Scientist: This site on the repressor LexA mixes exposed hydrophobic side chains with charged ones, many of them acidic. How does a 72-residue minibinder cover the greasy parts while accommodating the charges?

The target is: MDDFYQIIGKNIEKYRKLKRISAEELGRRVGLTKKTIRRYETGEIRIINDRVIAIADALGIDPALLYEGTDIVEPVEELTKLPIVGAVSCGNGVLAYQEIEGYEEVPTSWLNGGEYFFVRARGDSMINARIMDGDLLLIRRQEDVESGEIAAVLIDDEIVLKRVYKTNGTIILQSENPKYQPIVLQKSDMKNVRIIGKLKKVVLNF

The starting binder is: NKEEEERREFFQKIISLYLQMIEEEREGKEGSGEELISYLSQSKGKIKSYELSRLLRKMSKEEEKLEKKKNQ

Backbone model:
């Protein structure tokens, strides 16, 4: 455990110096003395979670960077910040985010071209796909999906998640829960139904 | 699939053990946090960096809720 805190302390010093911030200035930002900052940096004092977060925020870095090299975390990846969208509008075929509920970061390597956004899962309609209430759903903006894929679908101005099946001009929108009935549509009946994206990843809520 | 369920349970257990550690420290119990450390040591899976950031902030929020509840 002492190696654990020594690694965190080394990372504090590393990122403080990269940001060109003195130990005295960092201490001022978080309400600590220069001496206390130096003690954290050497691992002499075991740092608590709230202090890790305060220091990371004062340095303008992701707190996970302070754990780099410990046994508990994988190597740090470049991250991209994406909106969590609560509502959209579709005027003249253009999708616009109407309610941004917040932001969340994901590895940049997940974003292979195109525009991405998050939708928060609500309820139990996708439980058999292991999508739970509160999970963040990474959606790639697109107007269509292949048969069998899970899509974000705009139905009567509400964003819902459905598995999409296509057969002979018919589109079937199915919840991943047998409790719910599928929605069966002809292409001509797509006035109030629009595919707005493809589910790419589920970020677990815990 | 089962791996996703197990990973959700893994993080929920870490948060639960963290809050238990905080309560034990306040009560002056020696060896507080030993169960959390043991759990992390026995786990073969490492935490992804994007998961860790979310976990750290979640733990801070849950600790804050615990503080407010005790001060009421």
């Amino acid at each position: 455990m002492d190696d654990f805190y020594q690694i965190i302390g080394k990372n504090i010093e590393k990122y403080r110096k990269l940001k060109r911030i003195s130990a005295e200035e960092l201490g001022r930002r978080v309400g600590l003395t220069k001496k206390t900052i130096r003690r954290y940096e050497t691992g002499e004092i075991r740092i608590i979670n709230d202090r890790v977060i305060a220091i990371a925020d004062a340095l303008g870095i992701d707190p996970a960077l302070l754990y780099e090299g410990t046994d508990i975390v994988e190597p740090v990846e470049e991250l991209t910040k994406l909106p969590i969208v609560g509502a959209v509008s579709c005027g003249n075929g253009v999708l616009a985010y109407q309610e941004i509920e917040g932001y969340e970061e994901v590895p940049t390597s997940w974003l292979n071209g195109g525009e991405y956004f998050f939708v928060r899962a609500r309820g139990d309609s996708m439980i058999n796909a292991r999508i739970m209430d509160g999970d963040l759903l990474l959606i790639r903006r697109q107007e269509d999906v292949e048969s069998g894929e899970i899509a974000a679908v705009l139905i009567d101005d509400e964003i819902v998640l459905k598995r999409v099946y296509k057969t002979n001009g018919t589109i079937i929108l199915q919840s991943e829960n047998p409790k719910y009935q599928p929605i069966v549509l002809q292409k001509s009946d797509m006035k109030n139904v629009r595919i707005i994206g493809k589910l790419k990843k589920v970020v677990l809520n815990f | 699939n089962k791996e996703e369920e197990e990973r959700r349970e893994f993080f929920q257990k870490i948060i639960s053990l963290y809050l238990q550690m905080i309560e034990e420290e306040r009560e002056g119990k020696e060896g507080s946090g030993e169960e959390l450390i043991s759990y992390l040591s026995q786990s073969k899976g490492k935490i992804k960096s994007y998961e860790l950031s979310r976990l750290l902030r979640k733990m801070s929020k849950e600790e804050e809720k615990l503080e407010k509840k005790k001060n009421q």

Colleague: We can compare each variant with the running best. All the structures and outcomes here are computed predictions about the interface, not measurements.

Scientist: Binder R57 makes a salt bridge with target D57 and touches P63, binder K58 rests on target F206, and binder K2 has no steady partner. Do K2→N, R57→A and K58→R make a weaker binder?

Colleague: Yes, it is predicted to be weaker, with no reliable placement on the target. Losing the salt bridge is a plausible cause, though the substitutions come together.

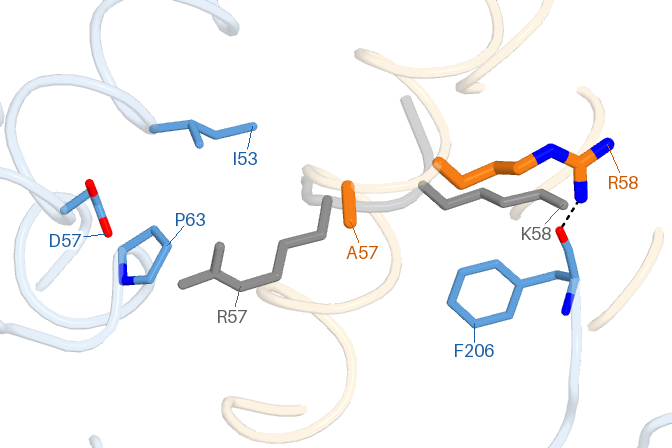
Binder R57→A and K58→R, with old side chains gray, new ones orange, and target I53, D57, P63 and F206 blue. The close-ups each come from a single predicted structure, whose polar contacts are dashed; only those that persist from model to model count as bonds in the text.

Scientist: Binder R7 touches target L204, K46 lies along target D71, V73 and E74, R54 engages target E104, V203 and L204, and E63 sits near target D50. Do R7→A, K46→F, R54→V and E63→K hurt binding?

Colleague: Yes, predicted binding suffers badly, and the pose is uncertain. Valine cannot reproduce R54's salt bridge to E104 or its hydrogen bond to the L204 backbone, which may contribute.

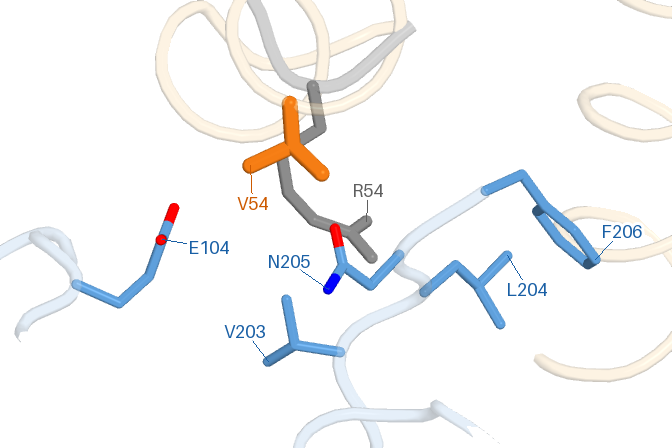
Binder R54→V beside target E104, V203, L204 and F206.

Scientist: Binder S41, in helix 2, has no steady contact. Is S41→K an upgrade?

Colleague: Yes, a predicted upgrade, and it becomes the running best. The lysine finds no steady partner either. Binder L56 gains target I53, while K46 loses target D71 and R57 loses target P63, so the contacts don't readily explain the gain.

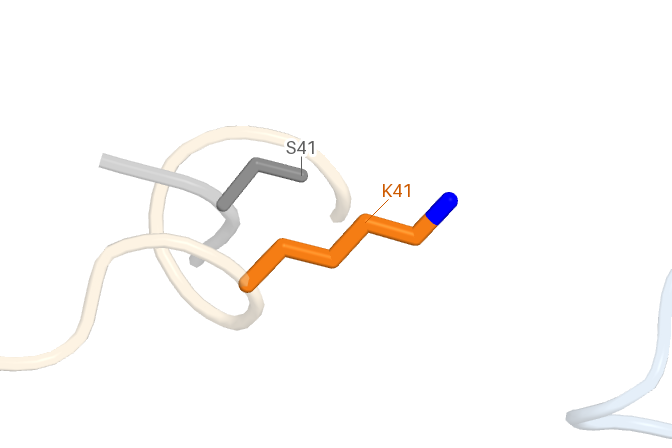
Binder S41→K, with no target residue close enough to draw.

Scientist: Binder L40 touches target I72, K48 pairs with target E74, Y50 lies against target P107 and W110, and L56 meets target N49, I53, P63 and Y67. With L40→M, K48→R, Y50→W and L56→F, would the binder hold on more firmly?

Colleague: No, far less firmly in the prediction, and without a dependable pose. Perhaps the larger side chains at 50 and 56 crowd helix 3 off its surface.

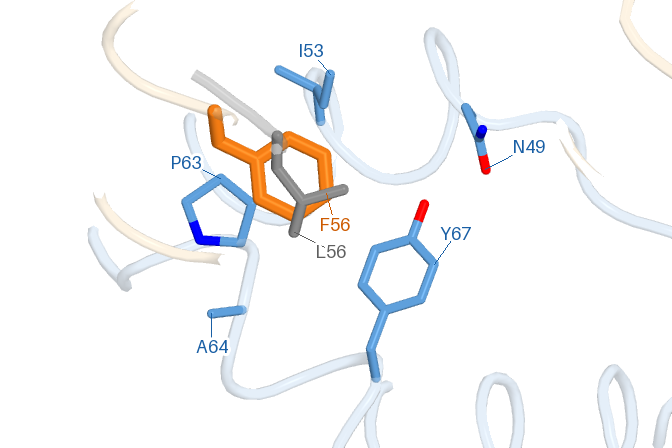
Binder L56→F near target N49, I53, P63 and Y67.

Scientist: Binder loop residues K46 and K48 both contact target E74, while R57 meets target I53 and D57. Do K46→R, K48→I and R57→S give the target a stronger partner?

Colleague: No, a much weaker one is expected, and its position is unresolved. Removing two positive charges that paired with target acids may be responsible.

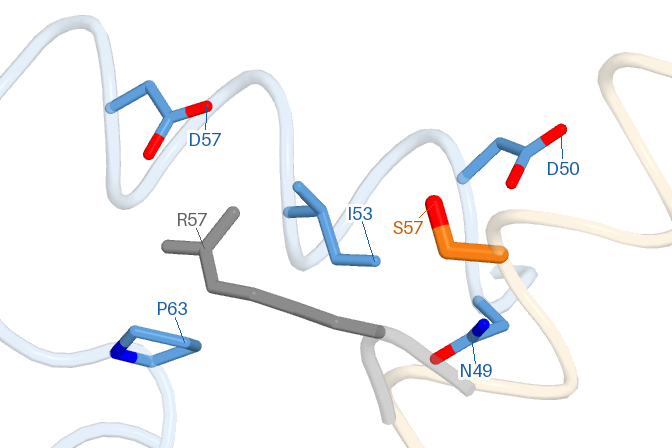
Binder R57→S, laid onto the earlier pose, near target D50, I53, D57 and P63.

Scientist: Binder E3 has no steady partner, L40 touches target I72, and E63 is near the like charge of target D50. Would E3→S, L40→I and E63→Q hurt how it sticks?

Colleague: No, they are predicted to help, and all three carry forward. I40 keeps I72, Q63 only grazes D50, K41 reaches target I72, and K46 forms a salt bridge with target D71. Neutral glutamine probably relieves repulsion, although its effect isn't isolated.

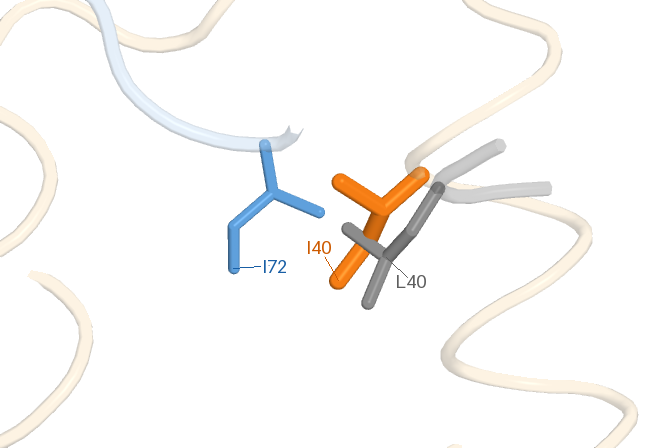
Binder L40→I beside target I72.

Scientist: Binder E4 touches target R130 and K48 pairs with target E74, while binder G31 and L36 lack steady contacts. Do E4→N, G31→Y, L36→I and K48→P weaken the binder?

Colleague: No, it is predicted to be stronger, and this variant becomes the running best. N4 meets target L204, loop residue Y31 reaches target I48, and P48 rests against E74. Binder E5 gains a salt bridge to R130, though K46 loses its bridge to target D71. Added hydrophobic contact and a loop stiffened by proline could both help.

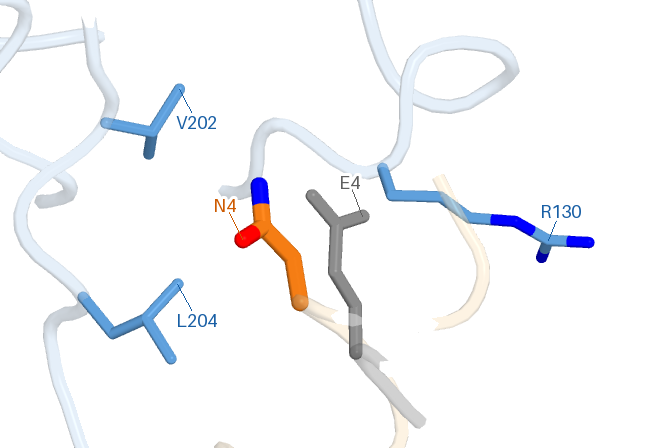
Binder E4→N near target R130, V202 and L204.

Scientist: Binder I15 brushes target F206, P48 touches target E74, L52 nestles against target A64, Y67 and V73, and L56 meets target N49, P63 and Y67. Is combining I15→R, P48→V, L52→K and L56→N an upgrade?

Colleague: No, a large predicted downgrade, with no trustworthy pose. Putting charged and polar groups against hydrophobic surface, especially at 52, probably strips them of water without compensation.

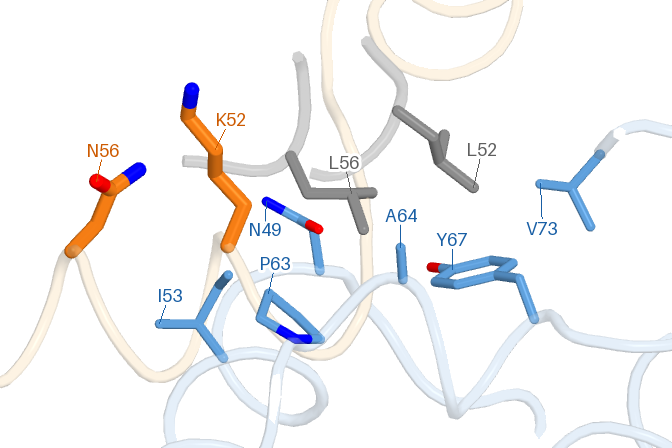
Binder L56→N and L52→K, laid onto the earlier pose, near target P63, A64, Y67 and V73.

Scientist: Binder K2 grazes target R130, G45 grazes target D71 and I72, I14 has no steady partner, and L56 sits as before. With K2→L, I14→A, G45→I and L56→A, would it hold more firmly?

Colleague: No, the modelled grip is about the same, so the running best stays. L2 and A14 lack steady contacts, and I45 skims I72. A56 loses the packing but keeps its backbone hydrogen bond to target N49. That leucine may be dispensable, unless new hydrogen bonds from binder Y18 and S49 compensate.

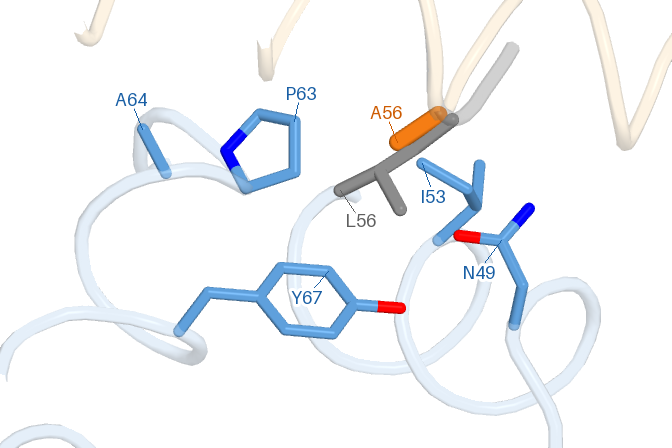
Binder L56→A near target N49, P63 and Y67.

Scientist: Binder I37 touches target M1, F4 and I72, L52 touches target A64, Y67 and V73, L55 meets target F206, and Q63 grazes target D50. Do I37→V, L52→Y, L55→I and Q63→M make a stronger partner?

Colleague: No, a weaker one is predicted. V37 and I55 keep their partners, M63 has none, and Y52 trades A64 for I72. Binder L56 loses its hydrogen bond to target N49, so the bulky tyrosine may be nudging helix 3.

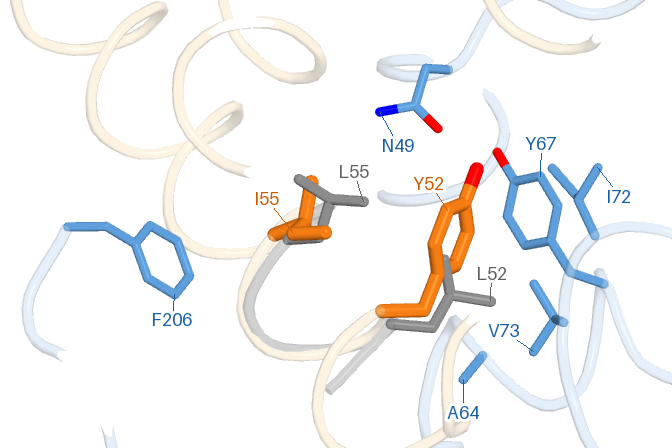
Binder L52→Y and L55→I near target A64, Y67, I72, V73 and F206.

Scientist: Binder Y31 touches target I48, Y50 covers target P107 and W110, and R57 engages target D57 and P63. Would Y31→F, Y50→G and R57→A hurt how it sticks?

Colleague: Yes, they are predicted to hurt greatly. All three positions lose steady contact, and the binder shifts. Removing an aromatic contact and a salt bridge together probably unmoors helix 3, and glycine may also destabilize the helix itself.

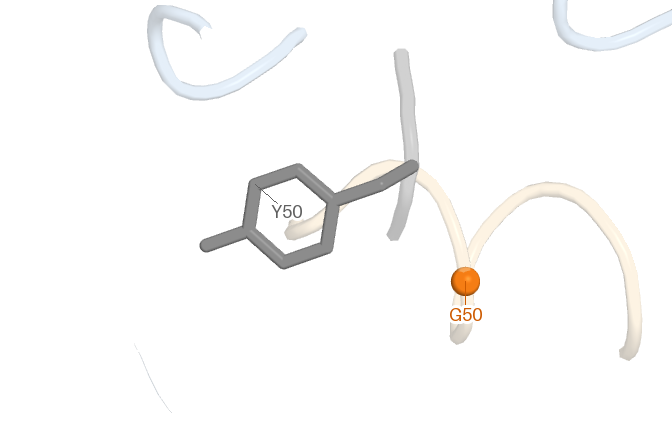
Binder Y50→G, with the old binder laid onto the new pose and no target residue close enough to draw.

Scientist: Binder E34 touches target M1, I40 touches target I72, and R54 and R57 pair with target E104 and D57. Do E34→K, I40→L, R54→Q and R57→K make it weaker?

Colleague: Yes, much weaker by prediction. K34 loses M1, while L40 keeps I72. Q54 only hydrogen-bonds to E104, and K57 only touches target P63. Both salt bridges vanish, suggesting that arginine's reach and shape matter alongside its charge.

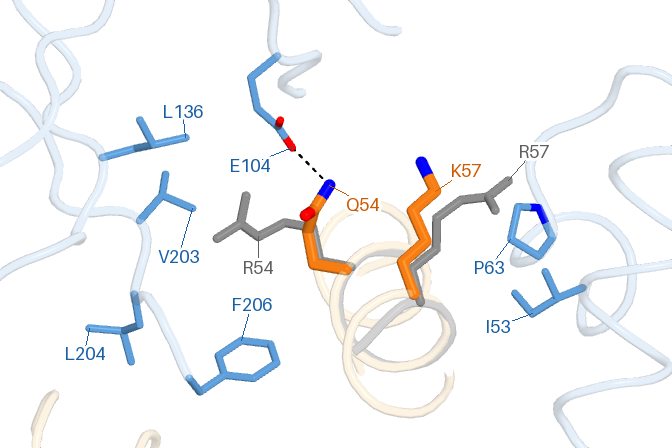
Binder R54→Q and R57→K near target P63, E104, V203 and L204.

Scientist: Binder E24, in helix 1, has no steady partner. Does E24→A hurt binding?

Colleague: No, computed binding is essentially unchanged, and the substitution isn't kept. Alanine also makes no steady contact, which likely explains it, although binder Y31 and I37 slip away from target I48 and I72.

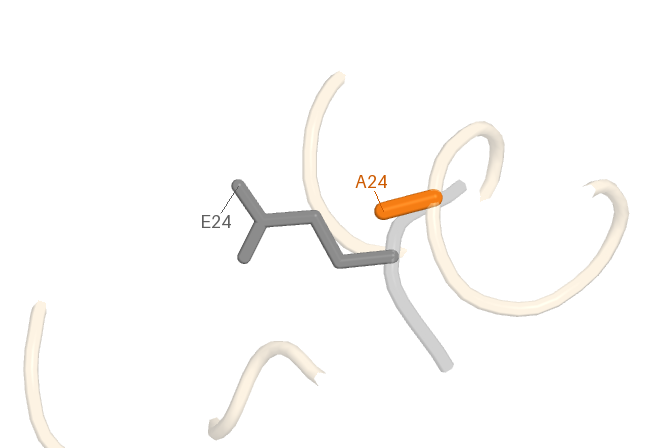
Binder E24→A, with no target residue near enough to show.

Scientist: Binder N4 touches target L204, E25 has no steady contact, K41 pairs with target D71, and S53 hydrogen-bonds to target D62. Are N4→F, E25→F, K41→E and S53→Y an upgrade?

Colleague: No, a steep predicted downgrade, with no reliable pose. Glutamate could repel D71, and tyrosine may not fit where the small serine sits.

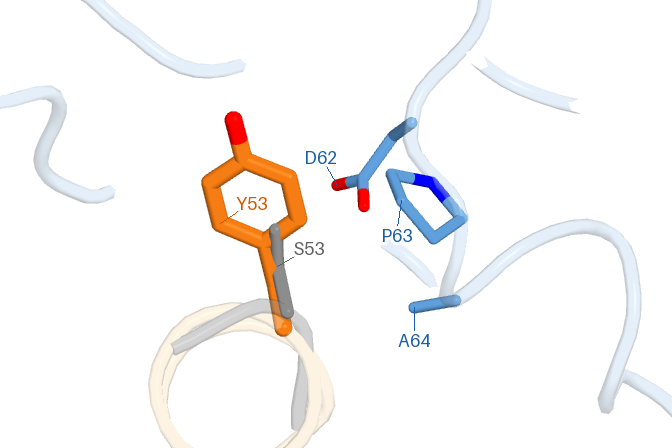
Binder S53→Y beside target D62, P63 and A64.

Scientist: Binder I47 makes backbone hydrogen bonds with target I72 and E74, while S53 and R57 engage target D62 and D57. With I47→K, S53→M and R57→L, would it hold more firmly?

Colleague: No, a far looser hold is expected, and its placement is uncertain. Two target acids would face greasy side chains in place of polar partners, which seems a likely cost.

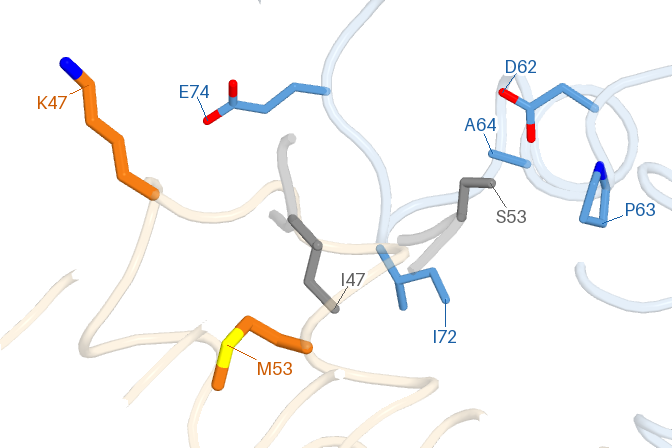
Binder I47→K and S53→M, laid onto the earlier pose, near target D62, I72 and E74.

Scientist: Binder K70, near the end of helix 3, lacks a steady contact. Does K70→L give the target a stronger partner?

Colleague: No, an equivalent one is predicted, so the running best stands. Leucine finds no partner either, presumably because this position lies outside the interface.

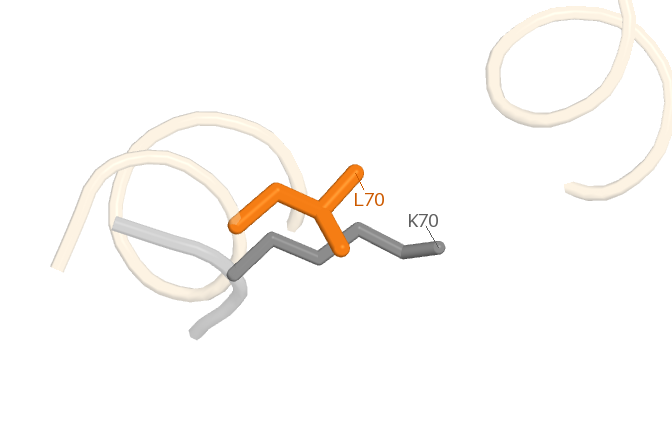
Binder K70→L, with no target residue close enough to draw.

Scientist: Binder S32 skims target Y5 and R46, K41 pairs with target D71, L55 touches target F206, and L56 meets target N49, P63 and Y67. Would S32→V, K41→R, L55→F and L56→Y hurt how it sticks?

Colleague: Yes, the predicted harm is large. V32 has no steady partner, but R41 pairs with target D2 and D71, F55 keeps F206, and Y56 hydrogen-bonds to N49 and Y67. Elsewhere, binder R8, Y31 and E34 lose contacts with target N205, I48 and M1, and binder E25 nears the like charge of target D50. The larger side chains may gain local contacts at the expense of the overall fit.

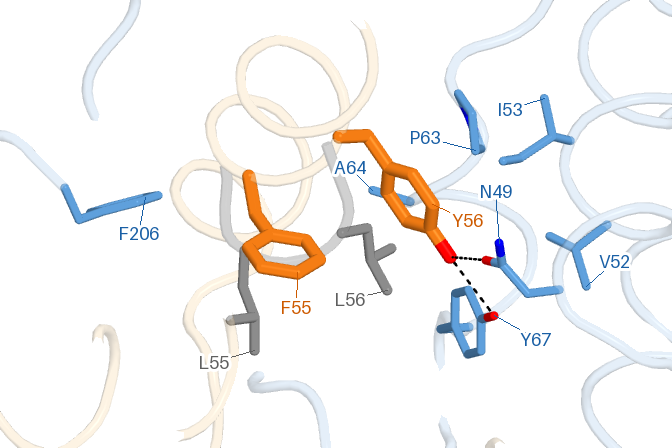
Binder L56→Y and L55→F near target N49, I53, P63, Y67 and F206.

Scientist: Which design comes out best overall?

Colleague: The one combining S41→K, then E3→S, L40→I and E63→Q, then E4→N, G31→Y, L36→I and K48→P. It is predicted to bind far better than the start, with a confidently modelled interface.

Its sequence is: NKSNEERREFFQKIISLYLQMIEEEREGKEYSGEEIISYIKQSKGKIPSYELSRLLRKMSKEQEKLEKKKNQ

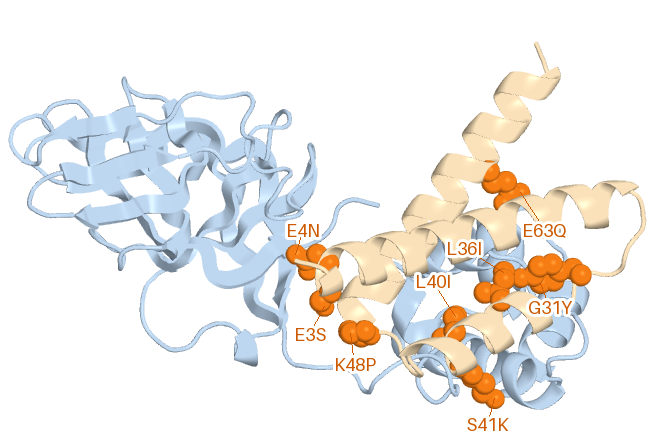
The final complex, with the target pale blue, the binder pale orange, and side chains that differ from the start as orange spheres.

Scientist: So what does this target want from a binder?

Colleague: The predictions favor a helix 3 that matches both kinds of surface. That means arginines at 54 and 57 for target E104 and D57, a small hydrogen-bonding residue at 53 for target D62, tyrosine at 50 for target P107 and W110, and leucine at 52 for target A64, Y67 and V73.

Around that core, binder F11 and L55 cover target F206, R8 pairs with target D135, and the I47 backbone bonds to target I72 and E74. The favored design also has lysine at 41 near target D71, tyrosine at 31 on target I48, and a neutral residue at 63 beside target D50.

Most substitutions come in groups, so individual roles remain inferences. Still, the predictions argue against replacing either helix 3 arginine, putting charge at 52, or adding bulk at 52, 53 or 56.